Scientist: The target is a nuclear transport factor 2 family protein from Actinomycetes: MRSEHESLVRNLLDAIARDVPAEEVAAYWHPEAEQIEYPSVMRPRGHTRGLAEMLDGYQAGSGLLRQQRYDVRNVVDDGAQVAVQLTWTATTALDAGPLPAGSELVAHVAIFYEFRDGRILRQSSYDCYEPVPALA

The starting minibinder is: GEAERARKLAEYAEKLLKVAEKEEYPSLRSIYKSILRKAVEIYRSPEPDVKAIARHVRAASFVMLGQGVEDEVVREALEVLKQ

Here is the predicted structure of the unmutated complex.
């Protein structure tokens, strides 16, 4: 039996993959939410964003990437947090440095979600990108 | 019209190229410059595609913002893109 928190997370990922309007994405998040991305090869500084900046990033991301998919491999739910293991894939829509448009990006991701009032209060992700030879 | 918008977006691509030069990570600097130079190249073509220019300026601005670039030019570019 899937918890309400797990269902919320899965529905959010499906919504993002369907490229729904930013207003629909916003409904999943608490107004005080934080999105944390720890450093990775594709984001060397990492990032912490509030809801407004996160939504700006979502809207702008559709211009750089297309065909985003989330393959959820495992979910752990301890009642307070939901942790997800997934594989994310996307295709570049534009030339990006040494990567031509149409290049596939793959990341294996661990994500931790915390909740308040039935909405996501915090998302923390650790992104393990598969090698991109053109960036080496 | 479209010509004026293309010119303004290309102007911001040039401003963002100056911001890109300040980036200390070579891989990020290369990505920013590649996207933004393409925007300028498209503008200089015989029949500039304003939507393509906008896509490149938006992509570069988004990547810069997501990487924590705090230069006001980035937010100005995003505001122009909303118009």
């Amino acid at each position: 039996m899937r918890s309400e928190h797990e269902s919320l997370v899965r529905n959010l990922l499906d919504a993002i993959a369907r490229d729904v309007p930013a207003e629909e994405v916003a409904a999943y998040w608490h107004p005080e939410a934080e999105q944390i991305e720890y450093p990775s090869v594709m984001r060397p500084r990492g990032h912490t964003r509030g809801l407004a900046e996160m939504l700006d990033g979502y809207q702008a991301g559709s211009g750089l990437l297309r065909q985003q998919r989330y393959d959820v491999r495992n979910v752990v739910d301890d009642g307070a947090q939901v942790a997800v293991q997934l594989t994310w894939t996307a295709t570049t829509a534009l030339d990006a440095g040494p990567l031509p448009a149409g290049s596939e990006l793959v990341a294996h991701v661990a994500i931790f979600y915390e909740f308040r009032d039935g909405r996501i209060l915090r998302q923390s992700s650790y992104d393990c990108y598969e090698p991109v030879p053109a960036l080496a | 019209g479209e010509a004026e918008r293309a010119r303004k977006l290309a102007e911001y691509a040039e401003k963002l190229l100056k911001v890109a030069e300040k980036e200390e990570y070579p891989s990020l600097r290369s990505i920013y410059k590649s996207i933004l130079r393409k925007a300028v190249e498209i503008y200089r073509s015989p029949e500039p595609d304003v939507k393509a220019i906008a896509r490149h300026v938006r992509a570069a601005s988004f990547v810069m913002l997501g990487q924590g670039v705090e230069d006001e030019v980035v937010r100005e570019a995003l505001e122009v893109l909303k118009q």

Colleague: Every structure and every gain, loss or tie discussed here is computed rather than measured.

Scientist: The first step is E23M, in a binder loop. What does the glutamate touch, and how does methionine compare?

Colleague: The starting design has no reliable placement on the target, so E23 has no contacts to name. The mutation is predicted to diminish binding. The variant cannot be placed either, which leaves the reason open, and the start remains the working design.

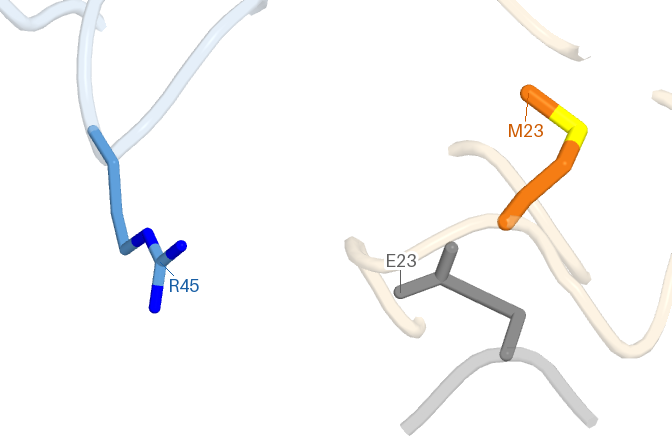
E23M is shown near target R45, with the old side chain gray, the new one orange and the target blue. These views use one predicted model apiece and draw its polar contacts as dashes; some don't hold up in repeat predictions, and the text doesn't count them.

Scientist: What about S34A in the binder's second helix, together with F62L in its third?

Colleague: Neither original residue has an identifiable partner. The pair underperforms in silico and is dropped. It removes a hydroxyl and an aromatic ring, but with the docking still uncertain, I cannot blame either loss.

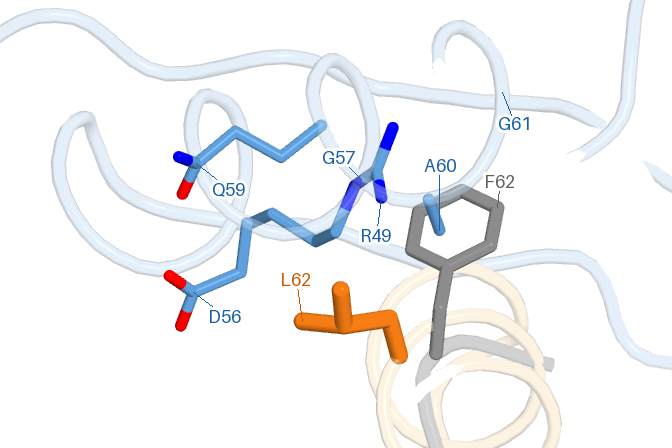
F62L is shown with target R49, D56, G57, Q59, A60 and G61.

Scientist: And L28T with R58V, on those same two helices?

Colleague: Again, the old contacts are unknown. This variant is predicted to bind worse, so we keep the start. Both new side chains are shorter and branch near the backbone, but there is no dependable interface to explain the result.

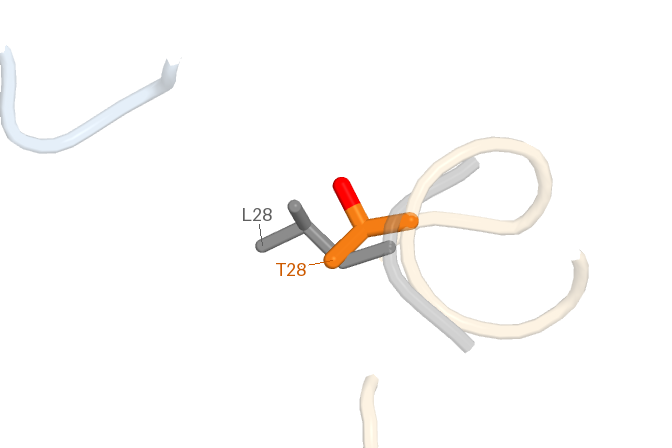
L28T is shown with the old binder overlaid on the new pose and no target residue close enough to draw.

Scientist: Next comes S27L, in the second helix. What does that do?

Colleague: The serine has no assignable contact. Leucine is expected to enhance affinity greatly, and it enters the working design. The binder now takes a defined position, with its L27 against target M42, P98 and L135. These form a nonpolar patch, which probably suits a greasy side chain much better than a small polar one.

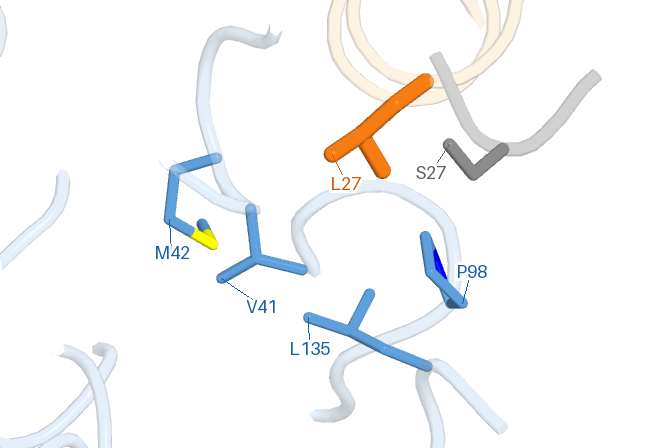
S27L is shown with target V41, M42, P98 and L135.

Scientist: In that arrangement, binder S34 hydrogen-bonds to the backbone of target G97, and binder F62 lies against target D56, Q59 and A60. What happens with S34H and F62N?

Colleague: Together they are predicted to diminish binding sharply, and we keep neither. The binder no longer settles in a clear position. Histidine may be too bulky for serine's close approach to the backbone, and asparagine offers little nonpolar surface, but their effects cannot be separated.

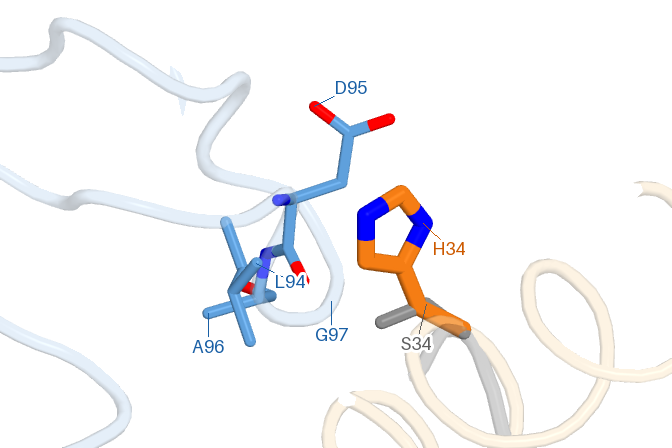
S34H is overlaid on the earlier pose, beside target L94, D95, A96 and G97.

Scientist: Binder I31, a helical turn from L27, rests on target A96. How does I31W fare?

Colleague: It underperforms badly in silico, so isoleucine stays. The variant has no trustworthy docking. My inference is that the second helix runs too close to this target loop to accommodate an indole ring.

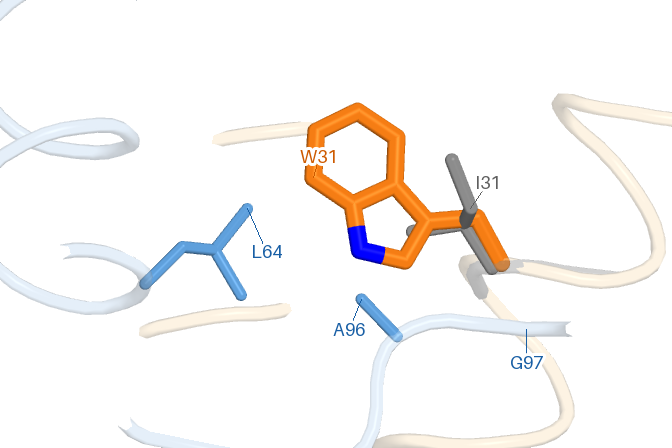
I31W is overlaid on the earlier pose, beside target L64, A96 and G97.

Scientist: Back to binder L27, with its contacts to target M42, P98 and L135. What about L27K?

Colleague: Lysine is expected to reduce affinity greatly, and leucine is retained. The placement becomes uncertain, as it is with serine. Lysine has the length to reach the patch, but burying its charge would be costly. Both comparisons suggest that this site needs a hydrophobic residue.

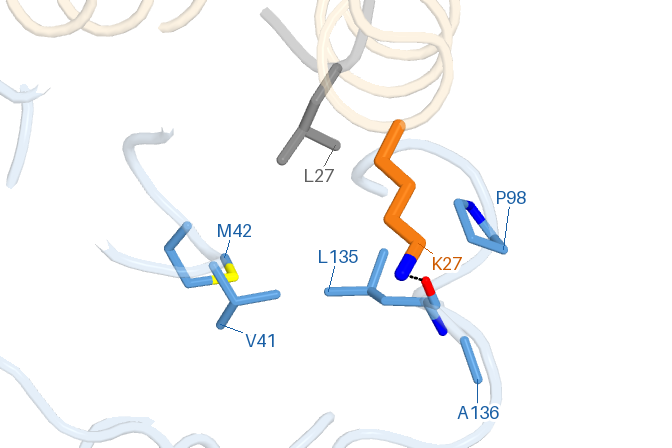
L27K is shown with target V41, M42, P98, L135 and A136.

Scientist: Binder S61, in the third helix, makes no consistent contact with the target. Does S61V matter?

Colleague: It is predicted to boost binding and joins the working design. Valine has no regular target partner either, so contacts do not explain the gain. It might improve packing within the binder, though that is conjecture.

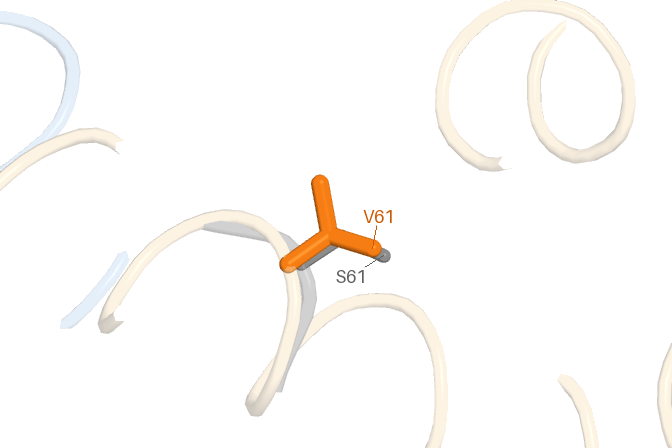
S61V is shown with no target residue near enough to draw.

Scientist: Now F62L comes alone. The binder's ring still lies on target D56, Q59 and A60. What is the result?

Colleague: The leucine variant is predicted to bind worse, so phenylalanine stays. Leucine reaches target Q59 and A60 but loses D56. That lost contact may matter in this particular arrangement, without implying that the position always needs a ring.

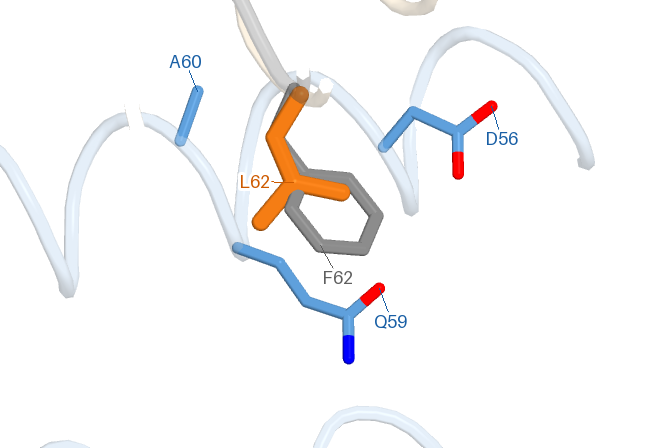
F62L is shown with target D56, Q59 and A60.

Scientist: The next step pairs L28I and I35L in the second helix. Binder L28 only grazes target R43, while binder I35 sits against target L64. How does the exchange go?

Colleague: It outperforms the working design in silico, and both mutations carry forward. Binder I28 now meets target M42 and P44, and binder L35 meets target L94. Elsewhere, binder E23 gains a salt bridge to target R45, and binder R58 reaches target A60. Binder F62 trades target D56 and Q59 for G61, while binder V63 leaves target A60. Leucine and isoleucine differ only in branching, so a change of shape seems to reseat the binder. Neither mutation can be credited alone.

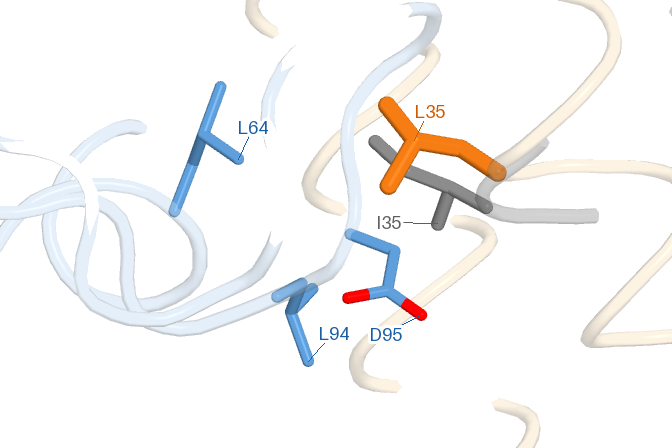
I35L is shown with target L64, L94 and D95.

Scientist: Binder F62 now covers target G57, A60, G61, L64 and L65, while K15, in the binder's first helix, has no lasting target contact. What do K15E and F62G do together?

Colleague: Predicted binding is about the same, and the pair is not adopted. E15 also lacks a target partner, and G62 merely brushes target A60. The contacts do not explain why losing the ring is tolerated here when leucine is unfavorable earlier. The binder's altered seating could matter, or K15E could offset a loss.

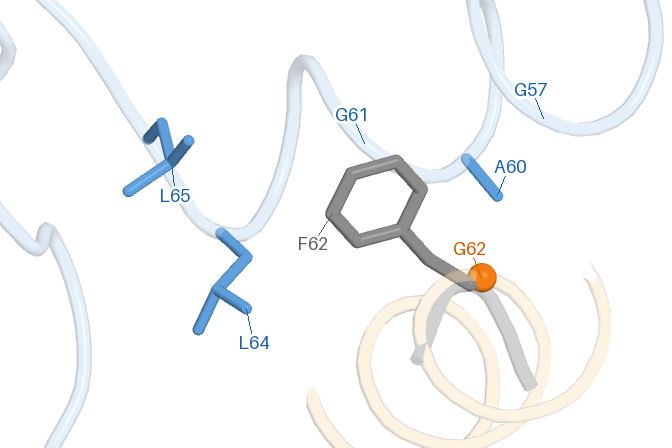
F62G is shown with target G57, A60, G61, L64 and L65.

Scientist: Q67, in the binder's third helix, hydrogen-bonds to the backbone of target M42. What about shortening it with Q67N?

Colleague: The two tie in silico, so glutamine stays. Asparagine keeps that bond and adds a backbone hydrogen bond to target R45, while binder R75 gains a salt bridge with target D56. Either amide seems adequate, and the extra polar contacts may do little more than repay the cost of shedding water.

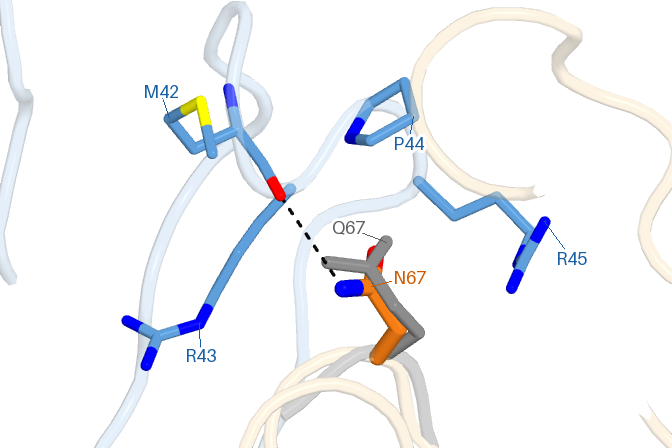
Q67N is shown with target M42, R43, P44 and R45.

Scientist: Y25, in the binder's loop, leans on target P44 and R45. How does Y25N compare?

Colleague: Affinity is expected to stay roughly level, and the working design is unchanged. Asparagine holds on to target P44 but not R45, and the bridge from binder R75 to target D56 appears again. Either the ring contributes little, or that bridge compensates for it.

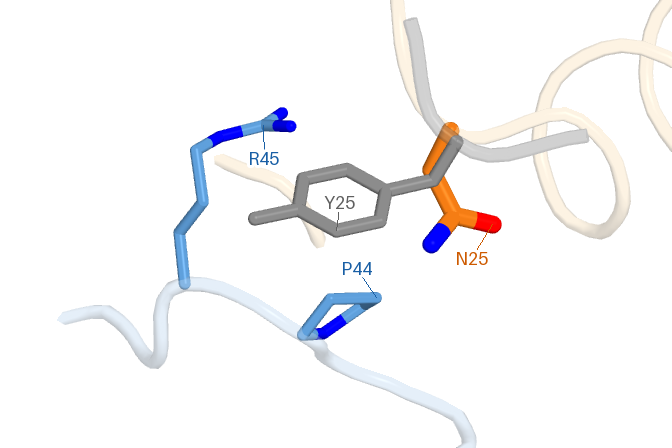
Y25N is shown with target P44 and R45.

Scientist: Binder E23 forms a salt bridge with target R45, and K82, in the binder's fourth helix, forms one with target D56. What follows from E23D plus K82A?

Colleague: That combination is expected to reduce affinity and is set aside. Aspartate still pairs with target R45, whereas alanine has no stable target contact. Losing the lysine's bridge is a plausible cause, although the shorter acid could also contribute.

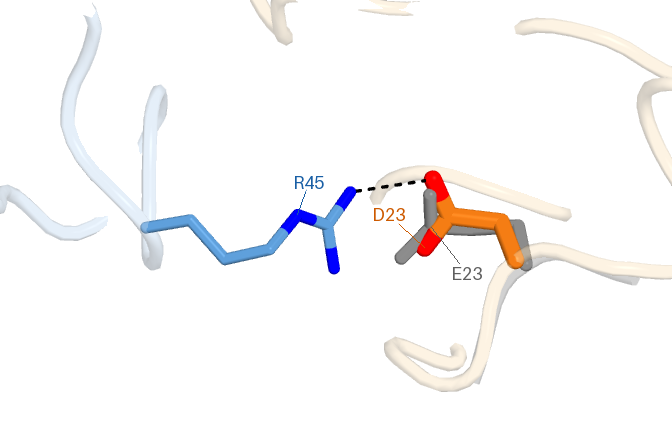
E23D is shown with target R45.

Scientist: Returning to binder Y25 on target P44 and R45, what does Y25F do?

Colleague: It makes no appreciable difference to predicted binding, so tyrosine remains. Phenylalanine touches the same two target residues, which suggests that the hydroxyl is dispensable. Taken with the asparagine result, this looks like a permissive position.

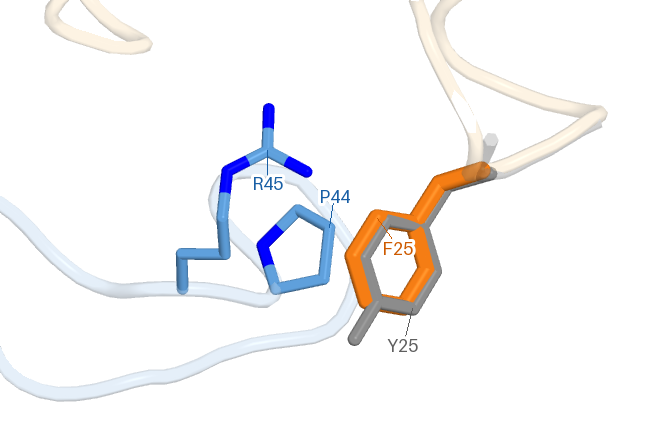
Y25F is shown beside target P44 and R45.

Scientist: Now L27F comes with Q67N. Binder L27 currently contacts target P98 and L135, and binder Q67 has its bond to the backbone of target M42. What happens?

Colleague: The variant performs about as well as the working design in silico and is not carried forward. Phenylalanine keeps both contacts and also reaches target M42. Asparagine again bonds to target M42 and R45. Since Q67N alone is neutral, the patch probably accepts either hydrophobic residue, with no reward for the extra bulk.

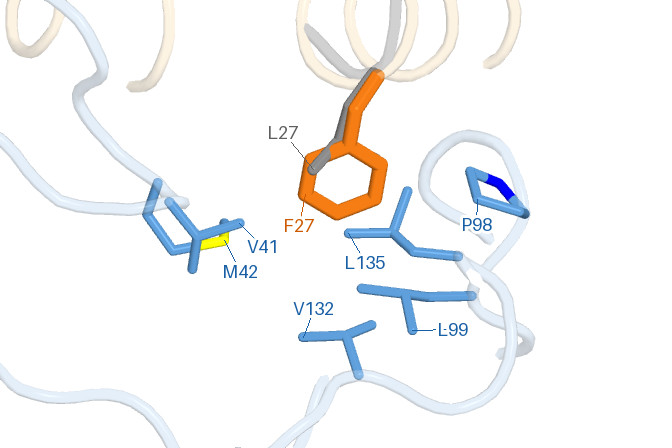
L27F is shown with target V41, M42, P98, L99, V132 and L135.

Scientist: E24, in the binder's loop, just skims target R45, and H56, in its third helix, rests on target L94. What about E24W with H56W?

Colleague: This variant is predicted to bind far worse, and both mutations are discarded. Binder W24 lies against target R45, and binder W56 against target L94. Binder Y25 leaves target R45 and hydrogen-bonds to the backbone of target V41. Binder I28 loses target P44, while binder L35 gains target A96. The bulky rings may disturb their neighbors' fit, but these shifts do not clearly account for so large a drop or single out either mutation.

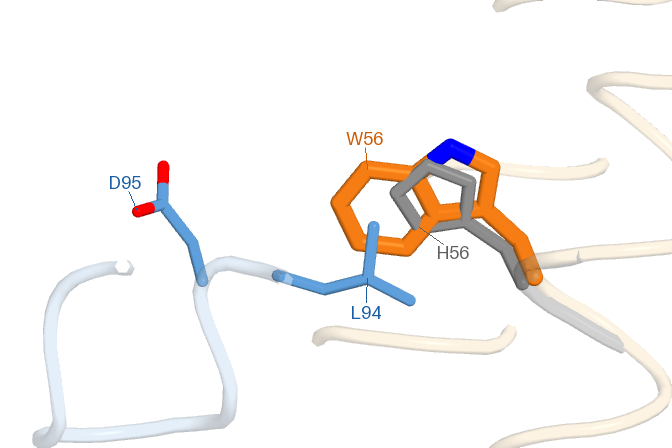
H56W is shown with target L94 and D95.

Scientist: S30, in the binder's second helix, lightly touches target G97 and P98, and R55, in its third, lies against target L94. How do S30E and R55I fare?

Colleague: Expected affinity hardly moves, so the working design stands. Glutamate makes the same glancing contacts, and isoleucine keeps the contact with target L94. Arginine may be serving there mainly through its hydrocarbon stem, which isoleucine can replace.

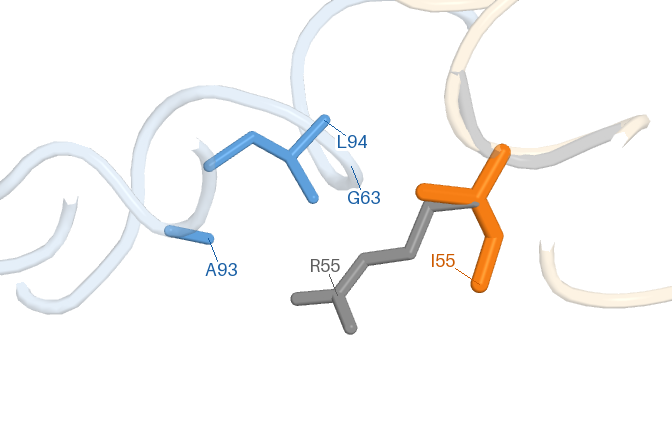
R55I is shown with target G63, A93 and L94.

Scientist: Which design ranks best overall?

Colleague: The one carrying S27L, L28I, I35L and S61V, which has a confidently modelled interface and is predicted to bind far better than the start: GEAERARKLAEYAEKLLKVAEKEEYPLIRSIYKSLLRKAVEIYRSPEPDVKAIARHVRAAVFVMLGQGVEDEVVREALEVLKQ

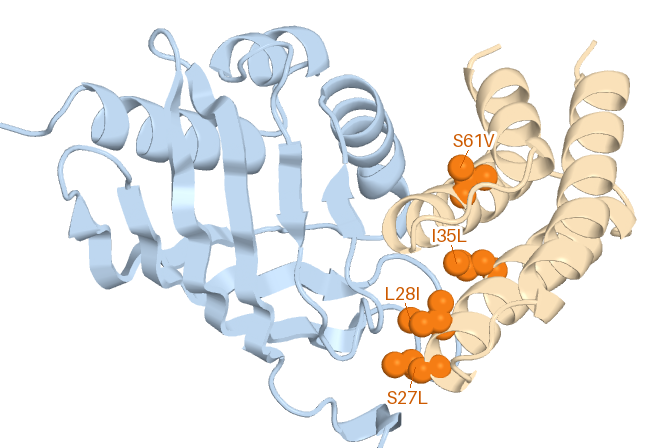
The whole final complex is shown with the target pale blue, the binder pale orange and side chains that differ from the start as orange spheres.

Scientist: So what does this target want from a binder?

Colleague: Above all, the predictions favor a hydrophobic residue at binder position 27, leucine or phenylalanine, against the target patch around P98 and L135. Along the same helix, they favor medium-sized aliphatic side chains: I28 on target M42 and P44, I31 on target A96, and L35 on target L94, with I28 and L35 supported only as a pair. Valine is preferred to serine at binder position 61, despite lacking a steady target contact.

Around that core, the favored design keeps a small S34 bonded to the backbone of target G97, an amide at position 67 for the backbone of target M42, and opposite charges facing target R45 and D56, supplied by binder E23 and K82. Binder F62 covers the target helix around A60, though the evidence that it needs a ring is mixed. Binder positions 25, 30 and 55 tolerate the replacements tried.

The predictions argue against serine or lysine at binder position 27 and tryptophan at 31. They also disfavor several pairs, notably E24W with H56W, S34H with F62N, and E23D with K82A. Overall, they favor nonpolar side chains that fit the target's surface over added bulk or extra polar contacts.